The binder covered a helical surface of a cytidyltransferase-like domain-containing protein from an Opitutae bacterium, where exposed nonpolar side chains lay among charged ones, mostly lysines. The binder was an 82-residue minibinder that presented two helices to this surface. All structures and outcomes were predicted computationally, and none was tested by experiment.

Target sequence: MKTTNRFPVSSTNYSLDHALKARSLAKAKGEKFVLTNGCFDILHAGHALALKESSQKGDVLWVGINSDQSIKNIKGSGRPIMSESYRAYLLASLVSVSGVFIFHKDNISEEIAVLSPDVYVKSSDYTLDTLDSKERMSLEKVGAVIEFVEMVDGLSTSSIIDKISQNTSI

Starting binder, the initial lead: HLTREERREEEREDLELIIAGLEAELEEYAEAAAADDDDDDDDDPDDPNSPAGKARDRRRKARATRSHLKSLRRELAELERQ

Modelled complex:
Amino acid sequence: MKTTNRFPVSSTNYSLDHALKARSLAKAKGEKFVLTNGCFDILHAGHALALKESSQKGDVLWVGINSDQSIKNIKGSGRPIMSESYRAYLLASLVSVSGVFIFHKDNISEEIAVLSPDVYVKSSDYTLDTLDSKERMSLEKVGAVIEFVEMVDGLSTSSIIDKISQNTSI
Amino acid sequence: HLTREERREEEREDLELIIAGLEAELEEYAEAAAADDDDDDDDDPDDPNSPAGKARDRRRKARATRSHLKSLRRELAELERQ
């Protein structure tokens, strides 16, 4: 059976240049620009809650997501489950998310330097001491306020995958 | 619930606001560069706190700002052509 690709966007729709335009607009309007990042492989309610809380720390929220290759480098060849264009599309569909861009390295330090966010948000599983050192340096250089949000217990991409794998009769 | 024409007008206004801000930034970079003392040749430009390092960083920011402006001006011209 042959299917057609009618998906309306590609990975190039989620560029750092789009984020920079939004960053420049926020600055011109005196709005706080909030940045966060992650893989967001299988989108779940824990993601949506964390992104809502992140958005409340400023006026616009932009989310950097790892490219497919970056995820493979970090998590191995079995990930991602969802391609980067689909992950970006789903995130961009959330009311709390103003925009999404894809980054290609294992950390977001270069993008932090370009965007100069007012607020940067990370999962509370991290502390100031456990942040990636390049990201920490970029955040300090641009003067970003670093905020942490709590994750929801029991909600993770890994737990979803495990539950599906255990139930092969679906 | 914006009409197509209302969305175009809002986008035009946004682009104009950004462009004006970036033009002001470029003017600030040009003023700082004109004030630079070219006689500080033994500075270490790889030291971000040195005068040479700050001048290099300023030139890099100016190049990035000019590239961003060029892209936005093209976008505005395309929007107005429609």
């Amino acid at each position: 059976m042959k299917t057609t690709n009618r998906f309306p966007v590609s990975s190039t729709n989620y560029s750092l240049d789009h984020a920079l335009k939004a960053r420049s607009l926020a600055k011109a309007k005196g709005e706080k620009f909030v940045l966060t990042n992650g893989c967001f492989d299988i989108l779940h309610a824990g993601h949506a809650l964390a992104l809502k809380e992140s958005s409340q720390k400023g006026d616009v929220l932009w989310v950097g997501i790892n490219s497919d290759q970056s995820i493979k480098n970090i998590k191995g060849s079995g990930r991602p489950i969802m391609s980067e264009s689909y992950r970006a599309y789903l995130l961009a569909s959330l009311v709390s998310v103003s925009g999404v861009f894809i980054f290609h390295k294992d950390n977001i330090s270069e993008e932090i330097a370009v965007l100069s966010p007012d607020v940067y948000v990370k999962s509370s599983d991290y502390t100031l001491d456990t942040l990636d050192s390049k990201e920490r340096m970029s955040l300090e250089k641009v003067g970003a306020v670093i905020e942490f949000v709590e994750m929801v217990d029991g909600l993770s991409t890994s737990s979803i995958i495990d539950k599906i794998s255990q139930n092969t009769s679906i | 619930h914006l009409t197509r024409e209302e969305r175009r007008e809002e986008e035009r206004e946004d682009l104009e606001l950004i462009i004006a801000g970036l033009e002001a930034e470029l003017e600030e970079y040009a003023e700082a560069a004109a004030a630079d003392d070219d006689d500080d040749d033994d500075d270490d430009p790889d030291d971000p706190n040195s005068p040479a390092g700050k001048a290099r960083d300023r030139r890099r920011k100016a190049r990035a700002t000019r590239s961003h402006l060029k892209s936005l001006r093209r976008e505005l011209a395309e929007l107005e052509r429609q």

I18R + E75M replaced binder Ile18, which lay against target Ser24 and Leu25, and Glu75, which paired with target Lys21. Given these substitutions, the binder was predicted to bind far worse, and it had no reliable pose. Adding positive charge and removing negative charge near Lys21 may both have contributed.

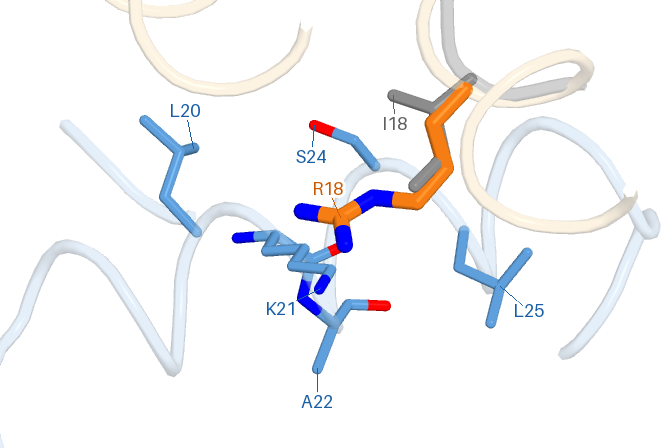
I18R overlaid on the earlier pose near target Lys21, Ser24 and Leu25, with the old side chain gray, the new one orange and target residues blue. The close-ups each come from a single predicted structure, whose polar contacts are dashed; a bond that most other predictions lack is treated as absent in the text.

L17K changed a leucine resting on target Ala28. In the model, it left the binder much worse at binding, with no dependable placement. Lysine probably suited this small nonpolar contact poorly and may have been repelled by target Lys29.

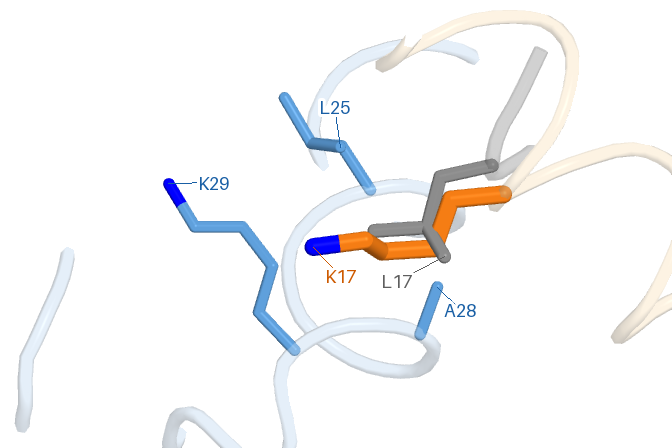
L17K with target Leu25, Ala28 and Lys29.

D14Y + L15W + L22N + H68L altered Asp14, which contacted target Leu25, two peripheral leucines, and His68, which touched target Leu20 and Lys21 and hydrogen-bonded to Ser24. The mutant lost much of its predicted affinity and could not be positioned confidently. Leucine cannot form that hydrogen bond, although any of the four substitutions could have been responsible.

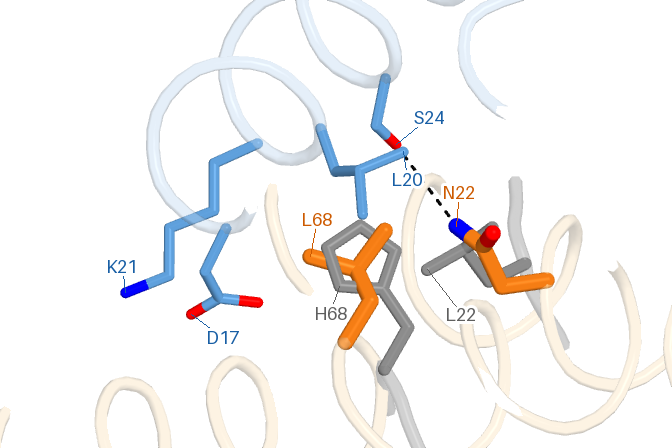
H68L and L22N with target Asp17, Leu20, Lys21 and Ser24.

L15F + I18M + L72P + E75K replaced Ile18 and three binder residues touching target Lys21, Leu15 only lightly. With these changes, computed affinity fell sharply and the pose became uncertain. Proline may have distorted the second helix, while Lys75 reversed the charge of a salt-bridge partner.

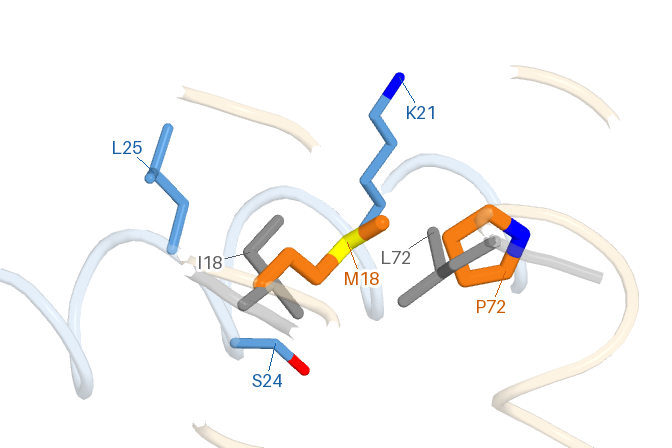
I18M and L72P overlaid on the earlier pose near target Lys21, Ser24 and Leu25.

Next came L17Y + I18L + D57W + H68L, which changed the contacts with target Ala28, Leu25 and Ser24, along with Asp57, which grazed target Lys141. The set severely hurt predicted binding. No credible pose remained to explain why, though the His68 hydrogen bond was again impossible.

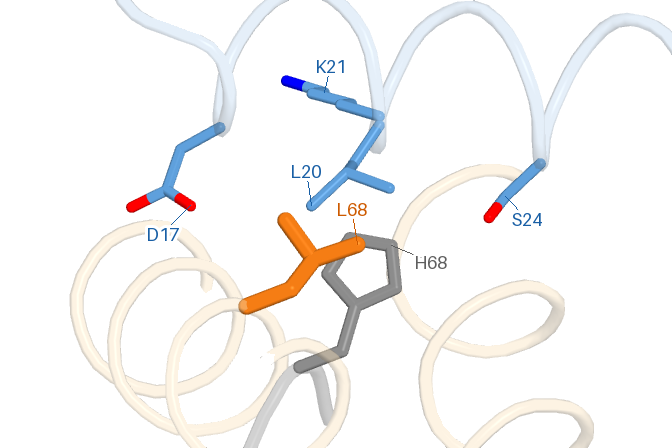
H68L with target Asp17, Leu20, Lys21 and Ser24.

D14P + L17V + E25Q + E75D altered residues lying on target Leu25 and Ala28 and the glutamates paired with target Lys27 and Lys21. A binder carrying them was expected to bind far more weakly, and its placement was unresolved. A helical proline, a neutralized charge and two shortened side chains were all plausible causes.

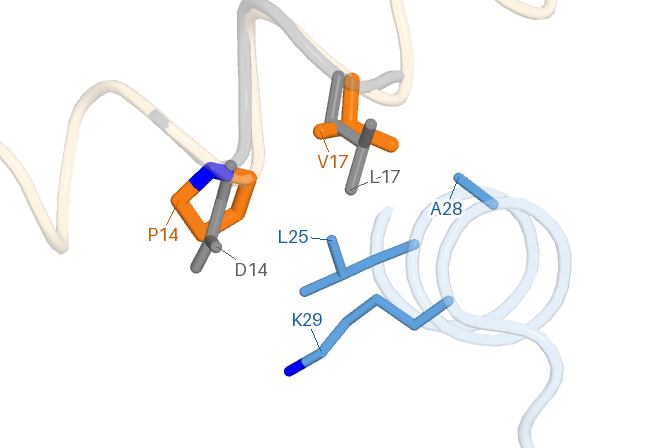
D14P and L17V overlaid on the earlier pose near target Leu25, Ala28 and Lys29.

L72R replaced a leucine lying against target Lys21. In the model, it made the binder far better at binding, and the mutant became the current lead. Arg72 kept that contact and added a salt bridge to target Asp17, probably because its long aliphatic stem could follow the lysine while its charged tip reached the carboxylate. Binder Ile18 also gained Lys21, and Leu17 shifted from target Ala28 to Leu25 and Lys29.

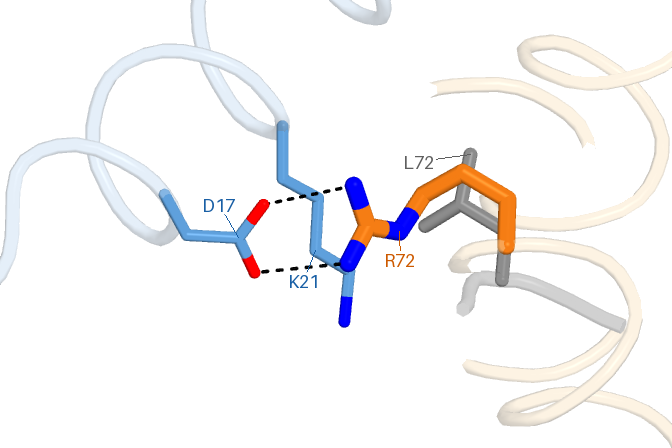
L72R with target Asp17 and Lys21.

I18R + L22M changed Ile18, now against target Lys21, Ser24 and Leu25, and Leu22, which skimmed Ser24. Relative to the current lead, the mutant showed a large predicted loss of affinity and no trustworthy pose. Both Arg18 mutants had fared this way, suggesting a poor fit for charge there, although neither isolated it.

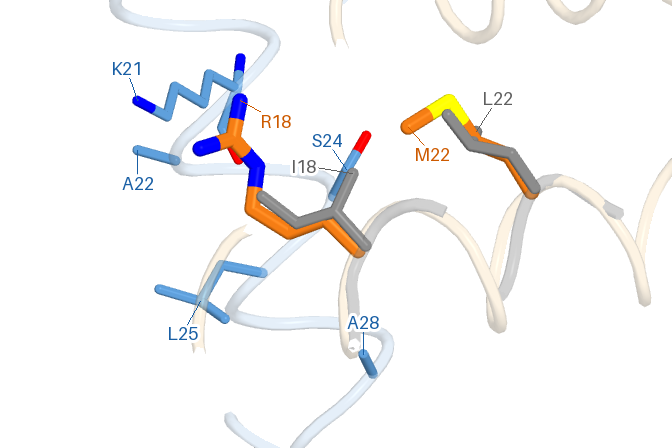
I18R and L22M overlaid on the earlier pose near target Lys21, Ser24 and Leu25.

E10R + R60F replaced Glu10, which had no persistent target contact, and Arg60, whose charge lay close to target Lys141. With this pair, modelled affinity held about steady, and the current lead was retained. Phe60 met target Val114, but binder Leu17 lost Leu25 and Lys29, possibly offsetting any benefit.

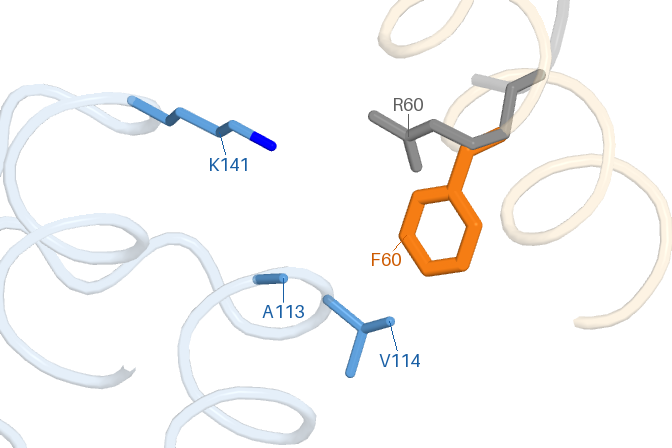
R60F with target Ala113, Val114 and Lys141.

R60F + H68V combined the same Arg60 substitution with replacement of the histidine at target Leu20 and Ser24. The pair hurt predicted binding. Phe60 made no lasting contact, and Val68 only brushed Leu20 and Ser24. Because R60F had been tolerated alongside E10R, loss of the histidine and its hydrogen bond was the likelier cause.

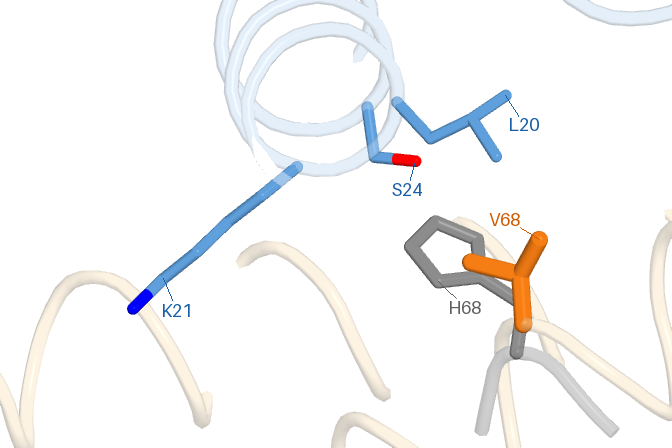
H68V with target Leu20, Lys21 and Ser24.

D37G + K61V changed a loop aspartate and a second-helix lysine, neither in regular contact with the target. Given both, the binder was predicted to bind better, and it became the current lead. Val61 settled on target Ala113, a plausible nonpolar match, while Gly37 stayed out of contact. Binder Asp14 paired with target Lys29 and His68 gained a hydrogen bond to the Leu20 backbone, although Glu11 lost its salt bridge to Lys21. Neither substitution was tested alone.

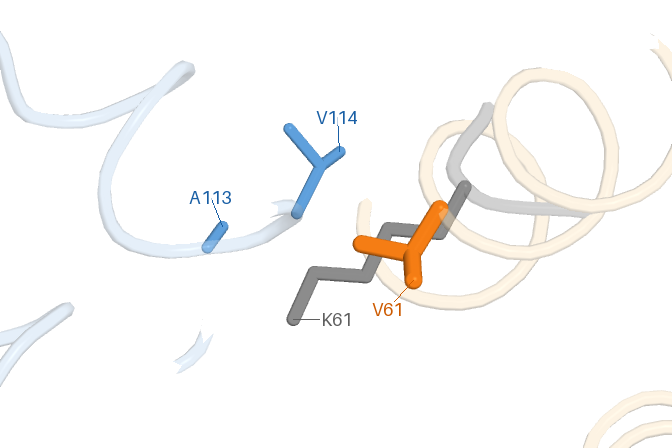
K61V with target Ala113 and Val114, the old binder overlaid on the new pose.

R4P + D57R + A64V + T65K replaced Asp57, by now paired with target Lys141, Ala64, which touched target Val114, and two noncontacting residues. In the model, the set improved binding, and this mutant became the current lead. Val64 and Val61 both lay on Val114, Lys65 grazed it, and the Glu11 salt bridge returned. Arg57 rested against Lys141 despite their like charges. Fuller coverage of Val114 may have outweighed the lost ion pair, but individual effects were not separated.

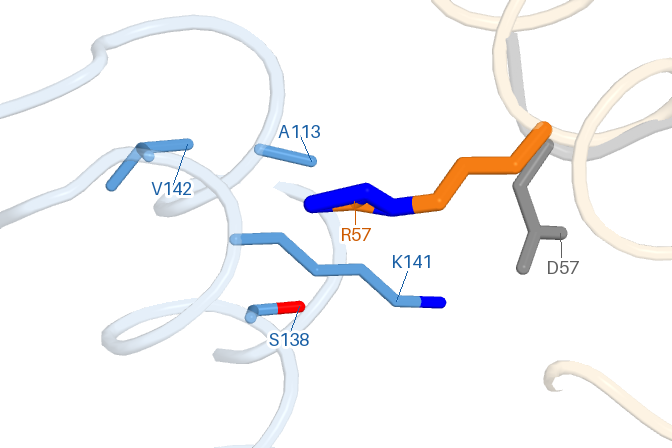
D57R with target Ala113, Ser138, Lys141 and Val142.

I18M + L22I + H68N + E75P altered Ile18, His68 and Glu75, all touching target Lys21, and the peripheral Leu22. The mutant was predicted to lose much of the current lead's affinity, and no convincing pose emerged. Pro75 removed a salt bridge and may have disrupted the helix, so the suitability of Asn68 could not be judged.

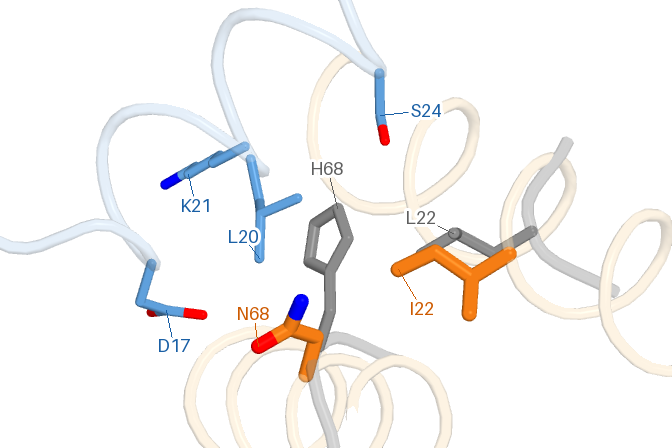
H68N and L22I overlaid on the earlier pose near target Asp17, Leu20, Lys21 and Ser24.

N49Q + H68V changed a loop asparagine at the edge of target Met137 and Lys141, and the histidine bonded to target Ser24 and the Leu20 backbone. With this pair, computed affinity fell steeply. Gln49 contacted Met137 and Val68 contacted Asp17 and Leu20, but both hydrogen bonds disappeared, as did the Glu11 salt bridge. Nonpolar contact apparently could not replace these polar interactions.

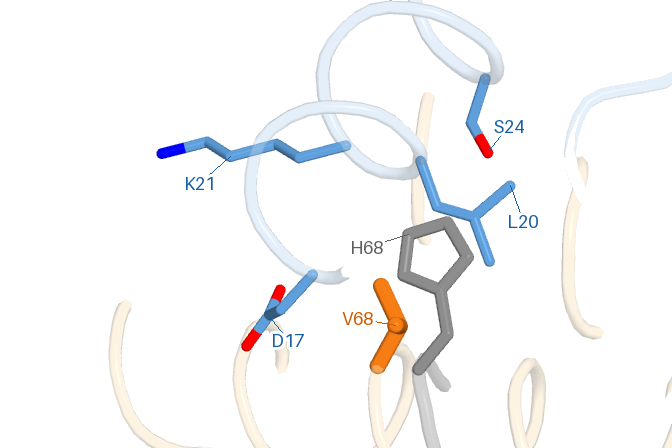
H68V with target Asp17, Leu20, Lys21 and Ser24.

S67R + H68V paired the same histidine substitution with replacement of a serine lacking stable target contact. Together they hurt predicted binding. Arg67 formed a salt bridge to target Asp17 while Arg72 lost its own, suggesting an exchange of partners rather than a gain. Val68 again supplied no hydrogen bonds.

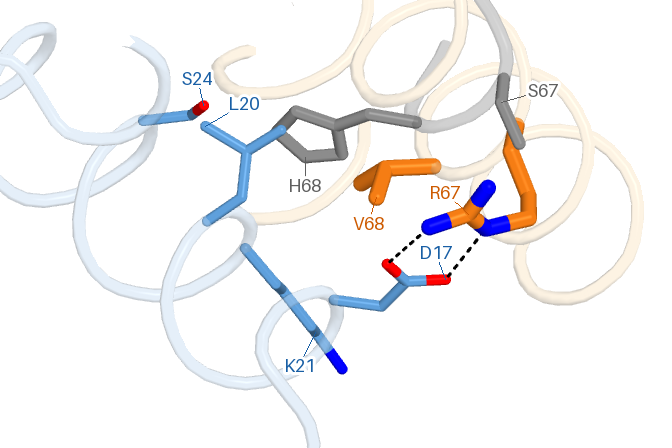
H68V and S67R with target Asp17, Leu20, Lys21 and Ser24.

L17Y + L22A + S71E + R72Y changed residues lightly touching target Ala28, Ser24 and Asp17, together with the arginine paired with Asp17. A binder given these substitutions was expected to bind far worse, and its pose was indeterminate. Removing the arginine and placing glutamate near Asp17 may have turned attraction into repulsion.

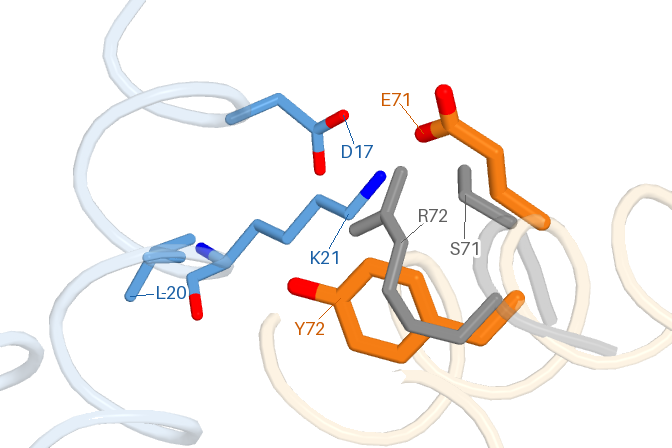
R72Y and S71E overlaid on the earlier pose near target Asp17, Leu20 and Lys21.

The best design carried R4P + D37G + D57R + K61V + A64V + T65K + L72R. It was predicted to bind far better than the starting binder, with a confidently modelled interface.

Final binder: HLTPEERREEEREDLELIIAGLEAELEEYAEAAAADGDDDDDDDPDDPNSPAGKARRRRRVARVKRSHLKSRRRELAELERQ

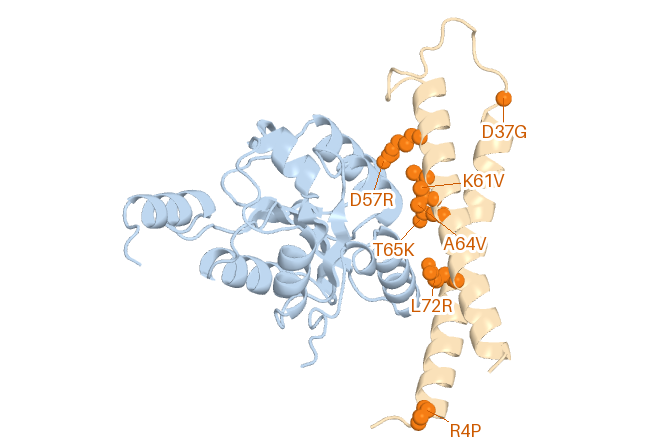
The final complex, with the target pale blue, the binder pale orange and side chains that differ from the start as orange spheres.

Overall, the predictions favored a binder that combined nonpolar packing with specific polar contacts along target Asp17 to Lys29. The clearest preference was for arginine at binder position 72, reaching target Asp17. His68 supplied hydrogen bonds to target Ser24 and the Leu20 backbone, and Ile18 covered Lys21 and Leu25. Every mutant replacing either fared worse, though always with other substitutions present. Acidic residues at binder positions 11, 14, 25 and 75 matched target Lys21, Lys29 and Lys27. On the second patch, the predictions favored valines at 61 and 64 over target Ala113 and Val114, with Arg57 against Lys141 and Pro48 against Met137. They argued against lysine at binder position 17 and, less directly, against arginine at 18, aliphatic residues at 68, acid beside target Asp17 and proline within the contacting stretches of helix.